# Reviewing an antibody Fv against a Bradyrhizobium Spy/CpxP chaperone

The target is a Spy/CpxP family protein refolding chaperone from Bradyrhizobium, or possibly one domain of it: MLHPAGKQKEALDRLGEATAKGVEGLQAACPNDVPLTPVGRLEAMQHRLEAMLQAAKLVEPALDEFYATLSSEQKARFNTLQQRAGS

The starting design is an antibody Fv: VH: QVQLQQSGGGSVKPGGSLKLSCSASGFPVQFYPFSWVRQTPEKRLEWVASMYLFGIIFYPDTVKGRFTISRDTVKNIVYLQMSSLRSEDTAMYYCVRNQGSKRYWGQGTTVTVSS VL: DVLLTQTPLSLPVSLGEQASISCRSSQSVDDDDGYSYLEWYLQKPGQSPKLLIYKVSNRASGVPDRFSGSGSGTDFTLKISRVEAEDLGIYYCFQDYEYTLTFGGGTKLEIK

Structure prediction before any mutation:
């Protein structure tokens, strides 16, 4: 259970905001139409990969900040959640 | 565009159960904090559940053990399962997508608990 | 839990007059950096609540500058310098410090 002082809650809120902004970028990189040519499809893939990179750049520092607010016990529980989500 | 469409309300006798749905479109629900907030007939606003990133969940003592917030990320729906309902649970229930101070409210769903 | 007490419960005003609404919390909602996690909402008839003010004094996007918030610690105030017809409805203060979310009891702003 996370019952943090204001700093942990604010870090979680910033992580949520970073994630939301990253999701917006990913959605914007997913166009409505499938390109007809192999070169167009490759260019669409490149655009999507760049959006993924920008999302990671937004989220990683916010996640690091949030993780730093966790106690050792909270970190242990959080690491277990990440392993299950990764499977 | 961001939309929250609520359903699942209705009338039920005390001790009964209802499951409220909040169907989201325009964004995936797993990346946003959600809250359920109810407005009583006396126009009081009361928080009843929150779900944050990573499935972190909070309830007030008034509903803890009776209400459960959950989600289905495939259907893109946030739920509020209510059980052991009491007359004081009669209210308009709103789902709310939170993002710091940025909040999107659903249209509300009425729940009436009466004999 | 933090309790929020609003006064008055009903506030009749004439258009163009100033209105002032008080919110008192049972404990401080300040963080270590001195920021208070207090917000103000307006609910117009038939609508969901809409954010007016966050962190005590910051106006949300699109909120006219006739709305101002102030206060610290446990005592907070919302002022409307010149009430317009679109400002009528129920005002709520709100806090979300430490994941316990609480609304004030509401203040109905209405025409005399």
């Amino acid at each position: 259970m996370l019952h943090p002082a204001g700093k942990q809650k604010e870090a979680l809120d910033r992580l949520g905001e970073a994630t939301a902004k990253g999701v917006e970028g990913l959605q914007a990189a997913c166009p409505n139409d499938v390109p007809l040519t192999p070169v167009g499809r490759l260019e669409a893939m490149q655009h999507r990969l760049e959006a993924m990179l920008q999302a990671a750049k937004l989220v990683e520092p916010a996640l690091d900040e949030f993780y730093a607010t966790l106690s050792s016990e909270q970190k242990a529980r959080f690491n277990t959640l990440q392993q299950r989500a990764g499977s | 565009q961001v939309q929250l469409q609520q359903s699942g309300g209705g009338s039920v006798k005390p001790g009964g159960s209802l499951k409220l749905s909040c169907s989201a479109s325009g964004f995936p629900v797993q990346f946003y904090p959600f809250s359920w907030v109810r407005q009583t007939p006396e126009k009081r606003l009361e928080w009843v559940a929150s779900m944050y990133l990573f499935g972190i969940i909070f309830y007030p003592d008034t509903v803890k053990g009776r209400f459960t917030i959950s989600r289905d990320t495939v259907k893109n729906i946030v739920y509020l399962q209510m059980s052991s309902l009491r007359s004081e649970d009669t209210a308009m229930y709103y789902c709310v997508r939170n993002q710091g101070s940025k909040r999107y409210w659903g249209q509300g769903t009425t729940v009436t608990v009466s004999s | 839990d933090v309790l929020l007490t609003q006064t008055p419960l009903s506030l009749p005003v004439s258009l163009g007059e100033q209105a002032s609404i008080s919110c008192r919390s049972s404990q401080s909602v300040d963080d270590d950096d001195g920021y208070s996690y207090l917000e103000w909402y307006l609910q117009k008839p038939g609508q969901s609540p809409k954010l007016l003010i966050y962190k005590v004094s910051n106006r949300a996007s699109g909120v006219p500058d006739r709305f101002s918030g102030s206060g610290s610690g446990t005592d907070f105030t919302l002022k409307i310098s010149r009430v317009e017809a679109e400002d009528l409805g129920i005002y709520y203060c709100f806090q979300d410090y430490e994941y316990t979310l609480t609304f004030g009891g509401g203040t109905k702003l209405e025409i005399k």

Binder residues are marked HC (heavy chain) or LC (light chain), and unmarked residues belong to the target. Numbering runs sequentially along each chain and follows no antibody scheme.

The site centers on a helical stretch from Lys7 to Gln27. The starting LC meets its charged end, around Lys9 and Glu10, while the HC covers a more hydrophobic surface that includes Leu12, Leu15, Ala20, Val23 and nearby Phe78.

All structures and binding effects here are computed, and none is measured. Each trial modifies the working design, the best so far, and is compared with it.

## Trial 1: LC D31E and D96G

LC Asp31 sits near the like charge of Glu10, and LC Asp96 holds Lys9 through a salt bridge and a backbone hydrogen bond. With both mutated, predicted affinity falls. No reliable pose emerges, but the pair plausibly removes an attraction while keeping a repulsion.

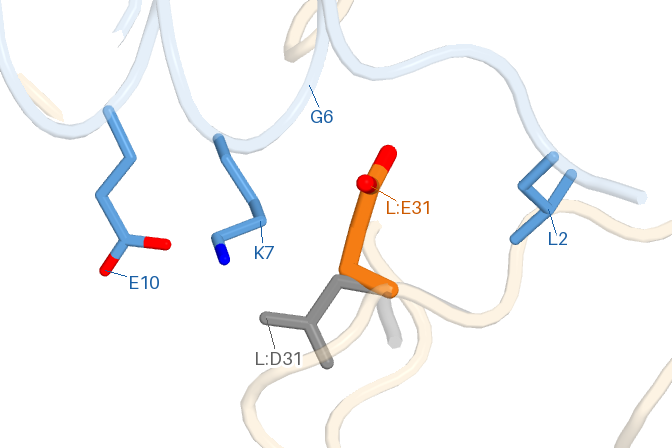
LC D31E near Lys7 and Glu10, with the old side chain gray, the new one orange and target residues blue. Here and below, any dashes link polar atoms that lie close in one sampled model; the discussion ignores those that don't recur across predictions.

## Trial 2: HC F31L, LC D33E and LC E98R

HC Phe31 rests on Thr19 and Val23, while LC Asp33 and LC Glu98 only graze Lys7 and Lys9, respectively. These mutations are expected to hurt. The model cannot place the variant with confidence, so the cause stays open.

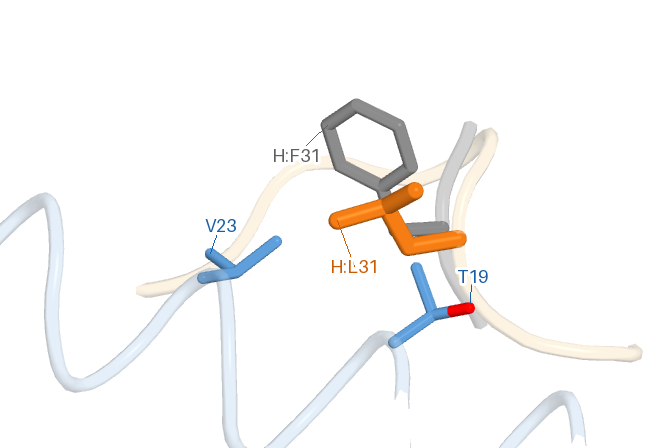
HC F31L beside Thr19 and Val23, with the variant laid onto the earlier pose.

## Trial 3: HC Q99W and LC D33Q

HC Gln99, in CDR-H3, lies against Glu17, and LC Asp33 brushes Lys7. The variant is less likely to bind, by the model. Its pose is uncertain; tryptophan may be too bulky here, though its effect is not isolated.

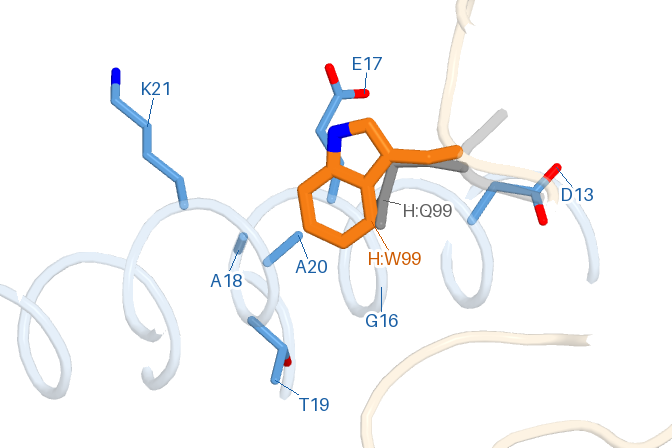
HC Q99W near Gly16, Glu17 and Ala20, with the variant laid onto the earlier pose.

## Trial 4: LC D31R

Still on the starting design, this mutation reverses the charge of LC Asp31, beside Glu10. Predicted affinity rises sharply, and this becomes the working design.

The pose shifts, and the new CDR-L1 arginine lies along Glu10 and forms a salt bridge with Asp13. Offering these acids a positive charge probably outweighs the repulsion from nearby Lys9.

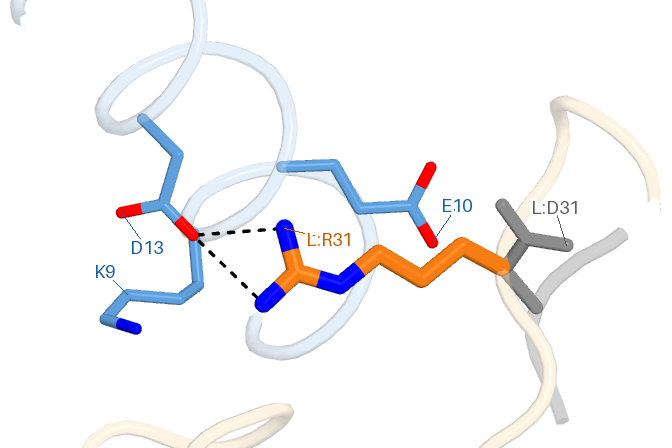
LC D31R with Lys9, Glu10 and Asp13, the old binder laid onto the new pose.

## Trial 5: HC F31A, HC Y52R and LC Y97S

Three aromatic residues change: HC Phe31 on Thr19 and Val23, HC Tyr52 on Lys9 and Leu12, and LC Tyr97 on Gly6. Predicted affinity is far lower, and no dependable pose results. Losing so much packing surface at once is a likely cause.

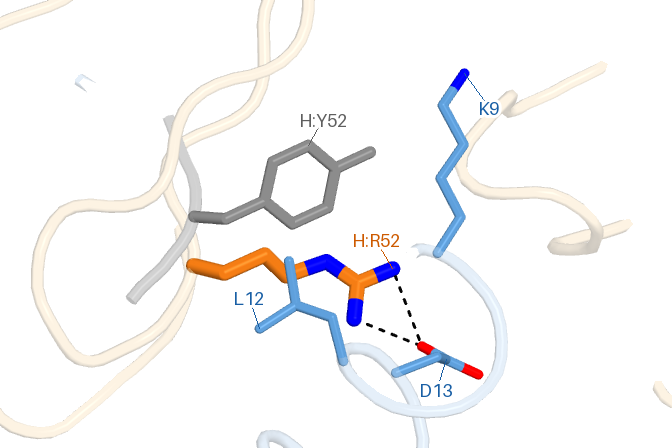
HC Y52R near Lys9, Leu12 and Asp13.

## Trial 6: HC Q99V and LC E98D

HC Gln99 now contacts Ala20, and LC Glu98 hardly reaches Lys9. The pair is predicted to boost binding and is kept.

HC Val99 touches both Glu17 and Ala20, LC Asp98 stays peripheral, and LC Tyr99 gains contact with Leu12. A compact hydrophobic side chain seems to suit the helix at Ala20, although either mutation could contribute.

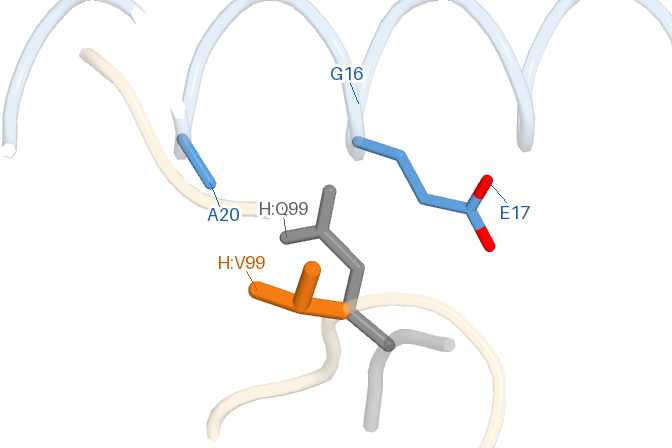
HC Q99V beside Gly16, Glu17 and Ala20.

## Trial 7: LC R31S and D96N

LC Arg31 forms a salt bridge with Asp13, as LC Asp96 does with Lys9. Neutralizing both is expected to hurt. LC Ser31 hydrogen-bonds to Glu10 and LC Asn96 to Lys9, but these bonds apparently cannot replace the charge pairing.

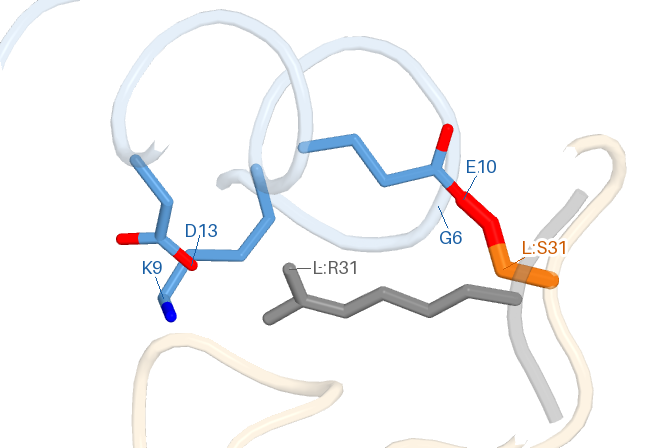
LC R31S near Lys9, Glu10 and Asp13.

## Trial 8: HC Y52H

HC Tyr52, in CDR-H2, leans on Lys9 and Leu12. With histidine there, predicted affinity is lower. The smaller ring keeps Leu12 and adds a hydrogen bond to Asp13, but leaves Lys9, and LC Tyr99 loses its hydrogen bond to Gln8. In this setting, the losses may outweigh the gains.

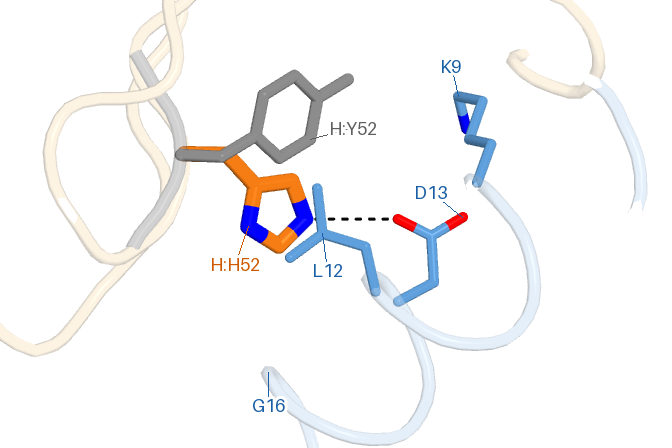
HC Y52H with Lys9, Leu12 and Asp13.

## Trial 9: HC L53I

HC Leu53 sits against Leu15 and Thr19. Isoleucine leaves predicted affinity about the same and is not adopted. It touches the same residues, as might be expected of a similarly sized hydrophobic side chain.

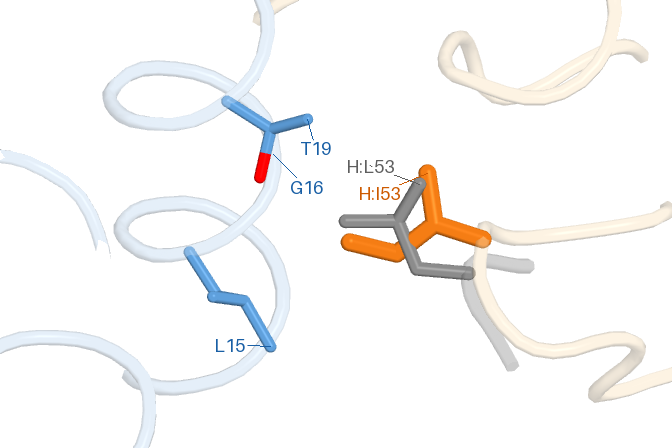
HC L53I beside Leu15, Gly16 and Thr19.

## Trial 10: HC Y32A and L53I

HC Tyr32, in CDR-H1, covers Ala20 and Val23, while HC Leu53 meets Leu15 and Thr19. This combination is predicted to diminish binding.

HC Ala32 makes no lasting contact, HC Ile53 keeps only Leu15, and HC Val99 comes away from the helix. Since HC L53I alone is neutral, the missing tyrosine ring is the likely cause.

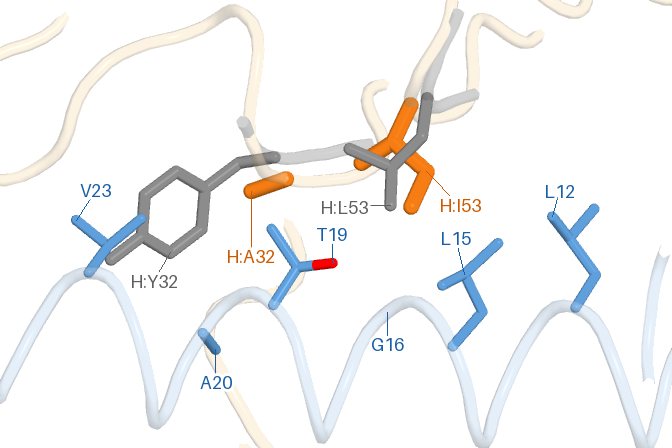
HC L53I and Y32A near Leu15, Thr19, Ala20 and Val23.

## Trial 11: HC L53V and G55K

HC Leu53 contacts Leu15 and Thr19, and HC Gly55 just skims Leu81. The variant is more likely to bind, by the model, and becomes the working design.

HC Val53 adds contact with Gly16, and HC Lys55 lies against Leu81. Hydrogen bonds appear from HC Phe54 to Gln82 and from HC Arg71 to the backbone of Ser87. Together, the mutations may seat CDR-H2 better between the helix and the target's C-terminal end.

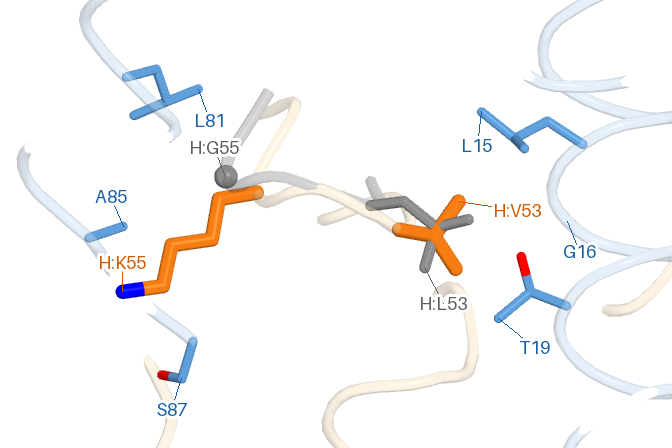
HC L53V and G55K with Leu15, Gly16, Thr19 and Leu81.

## Trial 12: HC Y32F and V53Y

HC Tyr32 touches Ala20, and HC Val53 nestles against Leu15, Gly16 and Thr19. Predicted affinity falls steeply, with no trustworthy pose. Tyrosine may overfill the valine's space, though the hydroxyl lost at HC position 32 could also matter.

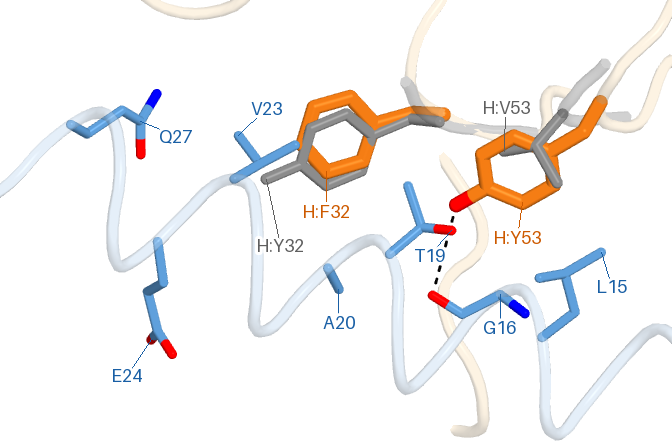
HC V53Y and Y32F near Leu15, Gly16, Thr19 and Ala20.

## Trial 13: HC P33L, HC Y52H and LC D32S

HC Pro33 has no stable target contact, HC Tyr52 rests on Lys9 and Leu12, and LC Asp32 touches Lys7 and makes a backbone hydrogen bond to the like-charged Glu10. Predicted affinity is higher, and all three mutations are carried forward.

LC Ser32 hydrogen-bonds to Glu10, HC His52 keeps Leu12 and bonds to Asp13, and HC Leu33 makes no steady contact. LC Arg31 loses its salt bridge. Because HC Y52H alone fares worse in trial 8, the gain may come from relieving repulsion at Glu10, or from altered surroundings that suit histidine.

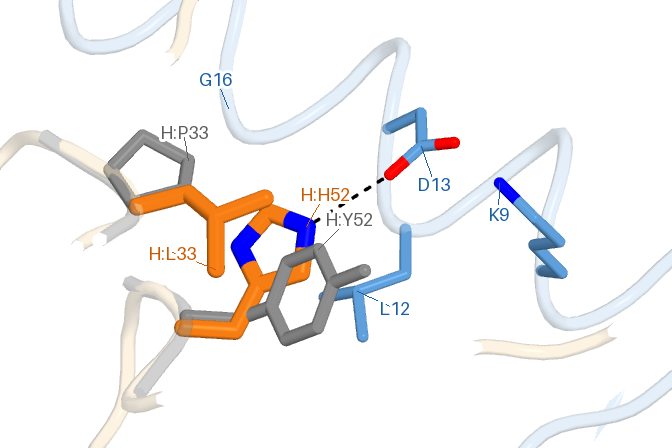
HC Y52H and P33L with Lys9, Leu12 and Asp13.

## Trial 14: HC F58H and LC R31H

HC Phe58 lies against His3 and Pro4, while LC Arg31 now merely sits near Lys9. The pair is expected to hurt badly.

HC His58 keeps His3 and bonds to the backbone of Leu2 but leaves Pro4, and LC His31 has no consistent contact. Reduced hydrophobic packing, or the loss of positive charge near the target's acids, could be responsible.

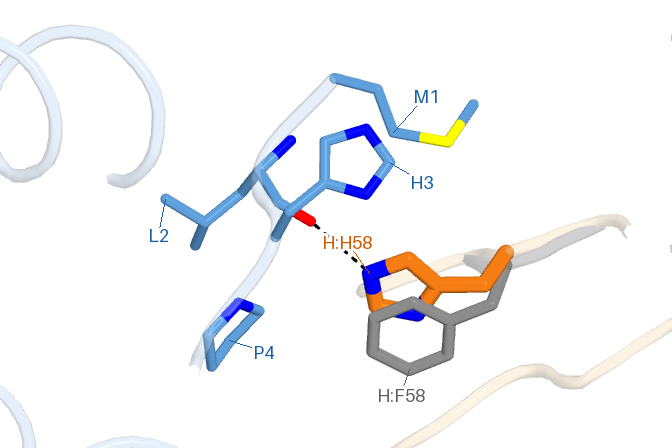
HC F58H beside Leu2, His3 and Pro4.

## Trial 15: HC Y32M, LC S32N and LC D98F

HC Tyr32 covers Ala20 and Val23, and LC Ser32 bonds to Glu10. LC Asp98 touches Ala5 and has backbone-mediated hydrogen bonds with His3 and Gly6. By the model, the variant is far less likely to bind.

The pose moves: HC Met32 disengages, LC Asn32 only grazes Arg14, and LC Phe98 only grazes Asp13. All three positions lose their earlier partners, so the cost may be shared.

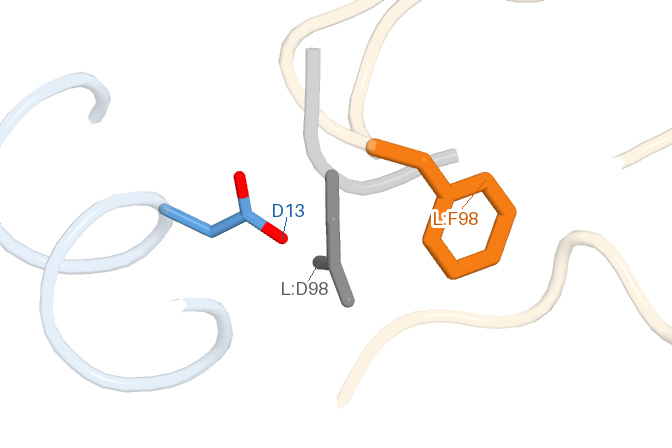
LC D98F near Asp13, with the old binder laid onto the new pose.

## Trial 16: HC Y32I

HC Tyr32, on Ala20 and Val23, changes alone. Predicted affinity falls. Isoleucine holds no steady contact, and although HC Phe27 takes over that patch, other HC contacts along the helix disappear. The branched side chain probably lacks the ring's reach.

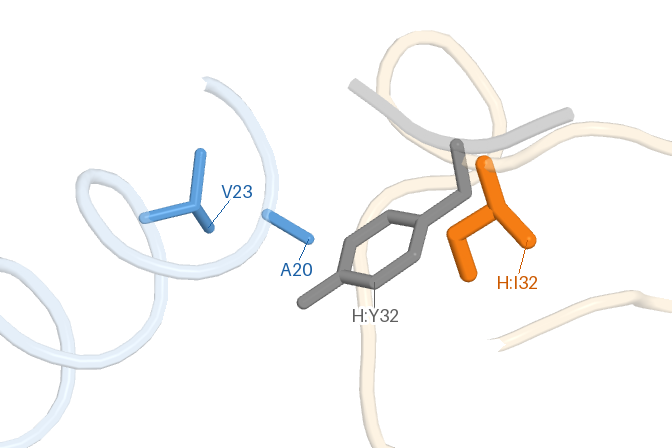
HC Y32I with Ala20 and Val23.

## Trial 17: HC K55M

HC Lys55 lies along Leu81. Methionine in its place is predicted to diminish binding. It keeps the Leu81 contact, and changes elsewhere are mixed: LC Arg31 regains its salt bridge while contacts with His3 are lost. The contacts do not clearly explain the result, though lysine's charge may matter.

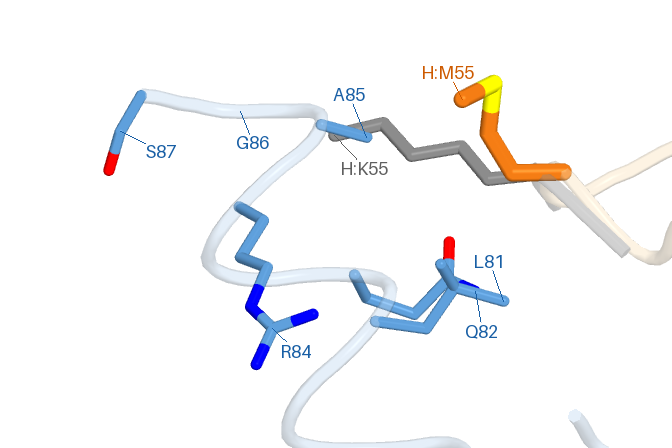
HC K55M near Leu81, Gln82 and Ser87.

## The resulting design

The best design overall comes from trial 13: VH: QVQLQQSGGGSVKPGGSLKLSCSASGFPVQFYLFSWVRQTPEKRLEWVASMHVFKIIFYPDTVKGRFTISRDTVKNIVYLQMSSLRSEDTAMYYCVRNVGSKRYWGQGTTVTVSS VL: DVLLTQTPLSLPVSLGEQASISCRSSQSVDRSDGYSYLEWYLQKPGQSPKLLIYKVSNRASGVPDRFSGSGSGTDFTLKISRVEAEDLGIYYCFQDYDYTLTFGGGTKLEIK

It carries HC P33L, Y52H, L53V, G55K and Q99V, with LC D31R, D32S and E98D. Its predicted affinity is far higher than the starting design's, and its interface is modelled with confidence.

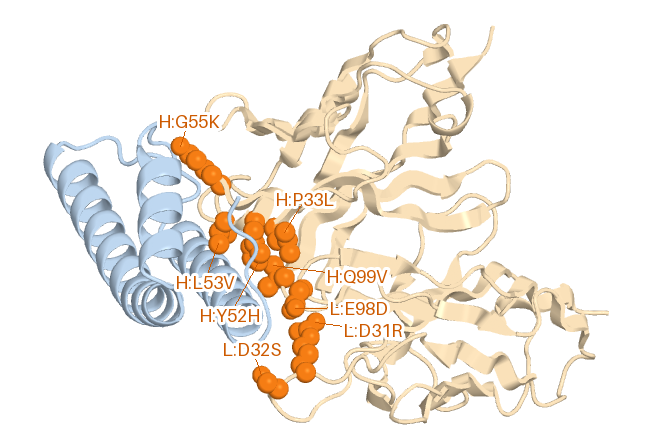
The final complex, with the target pale blue, the binder pale orange and side chains that differ from the start as orange spheres.

## What this target wants from a binder

At the charged end of the helix, the predictions favor complementary charges: LC Asp96 opposite Lys9, and LC Arg31 near Glu10 and Asp13. The arginine is the only gain traced to a single mutation, although its salt bridge is absent from the final model. Neutral LC Ser32 appears to suit Glu10, and LC Tyr99 spans Lys9, Leu12 and Asp13. Histidine at HC position 52 is supported only in combination.

Along the hydrophobic surface, the predictions favor rings at HC positions 31 and 32, over Thr19, Ala20 and Val23, and compact aliphatic side chains at HC positions 53 and 99. HC Phe54 and HC Ile56, both untested, cover the patch around Phe78. At the edges, lysine is preferred to methionine at HC position 55, while HC Phe58 and LC Asp98 hold the target's N-terminal loop.

The predictions argue against an acid at LC position 31 and against removing the ring of HC Tyr32. On the less direct evidence of combined mutations, they also disfavor bulky aromatics at HC positions 53 and 99, neutralizing LC Arg31 and LC Asp96 together, and stripping several aromatic contacts at once.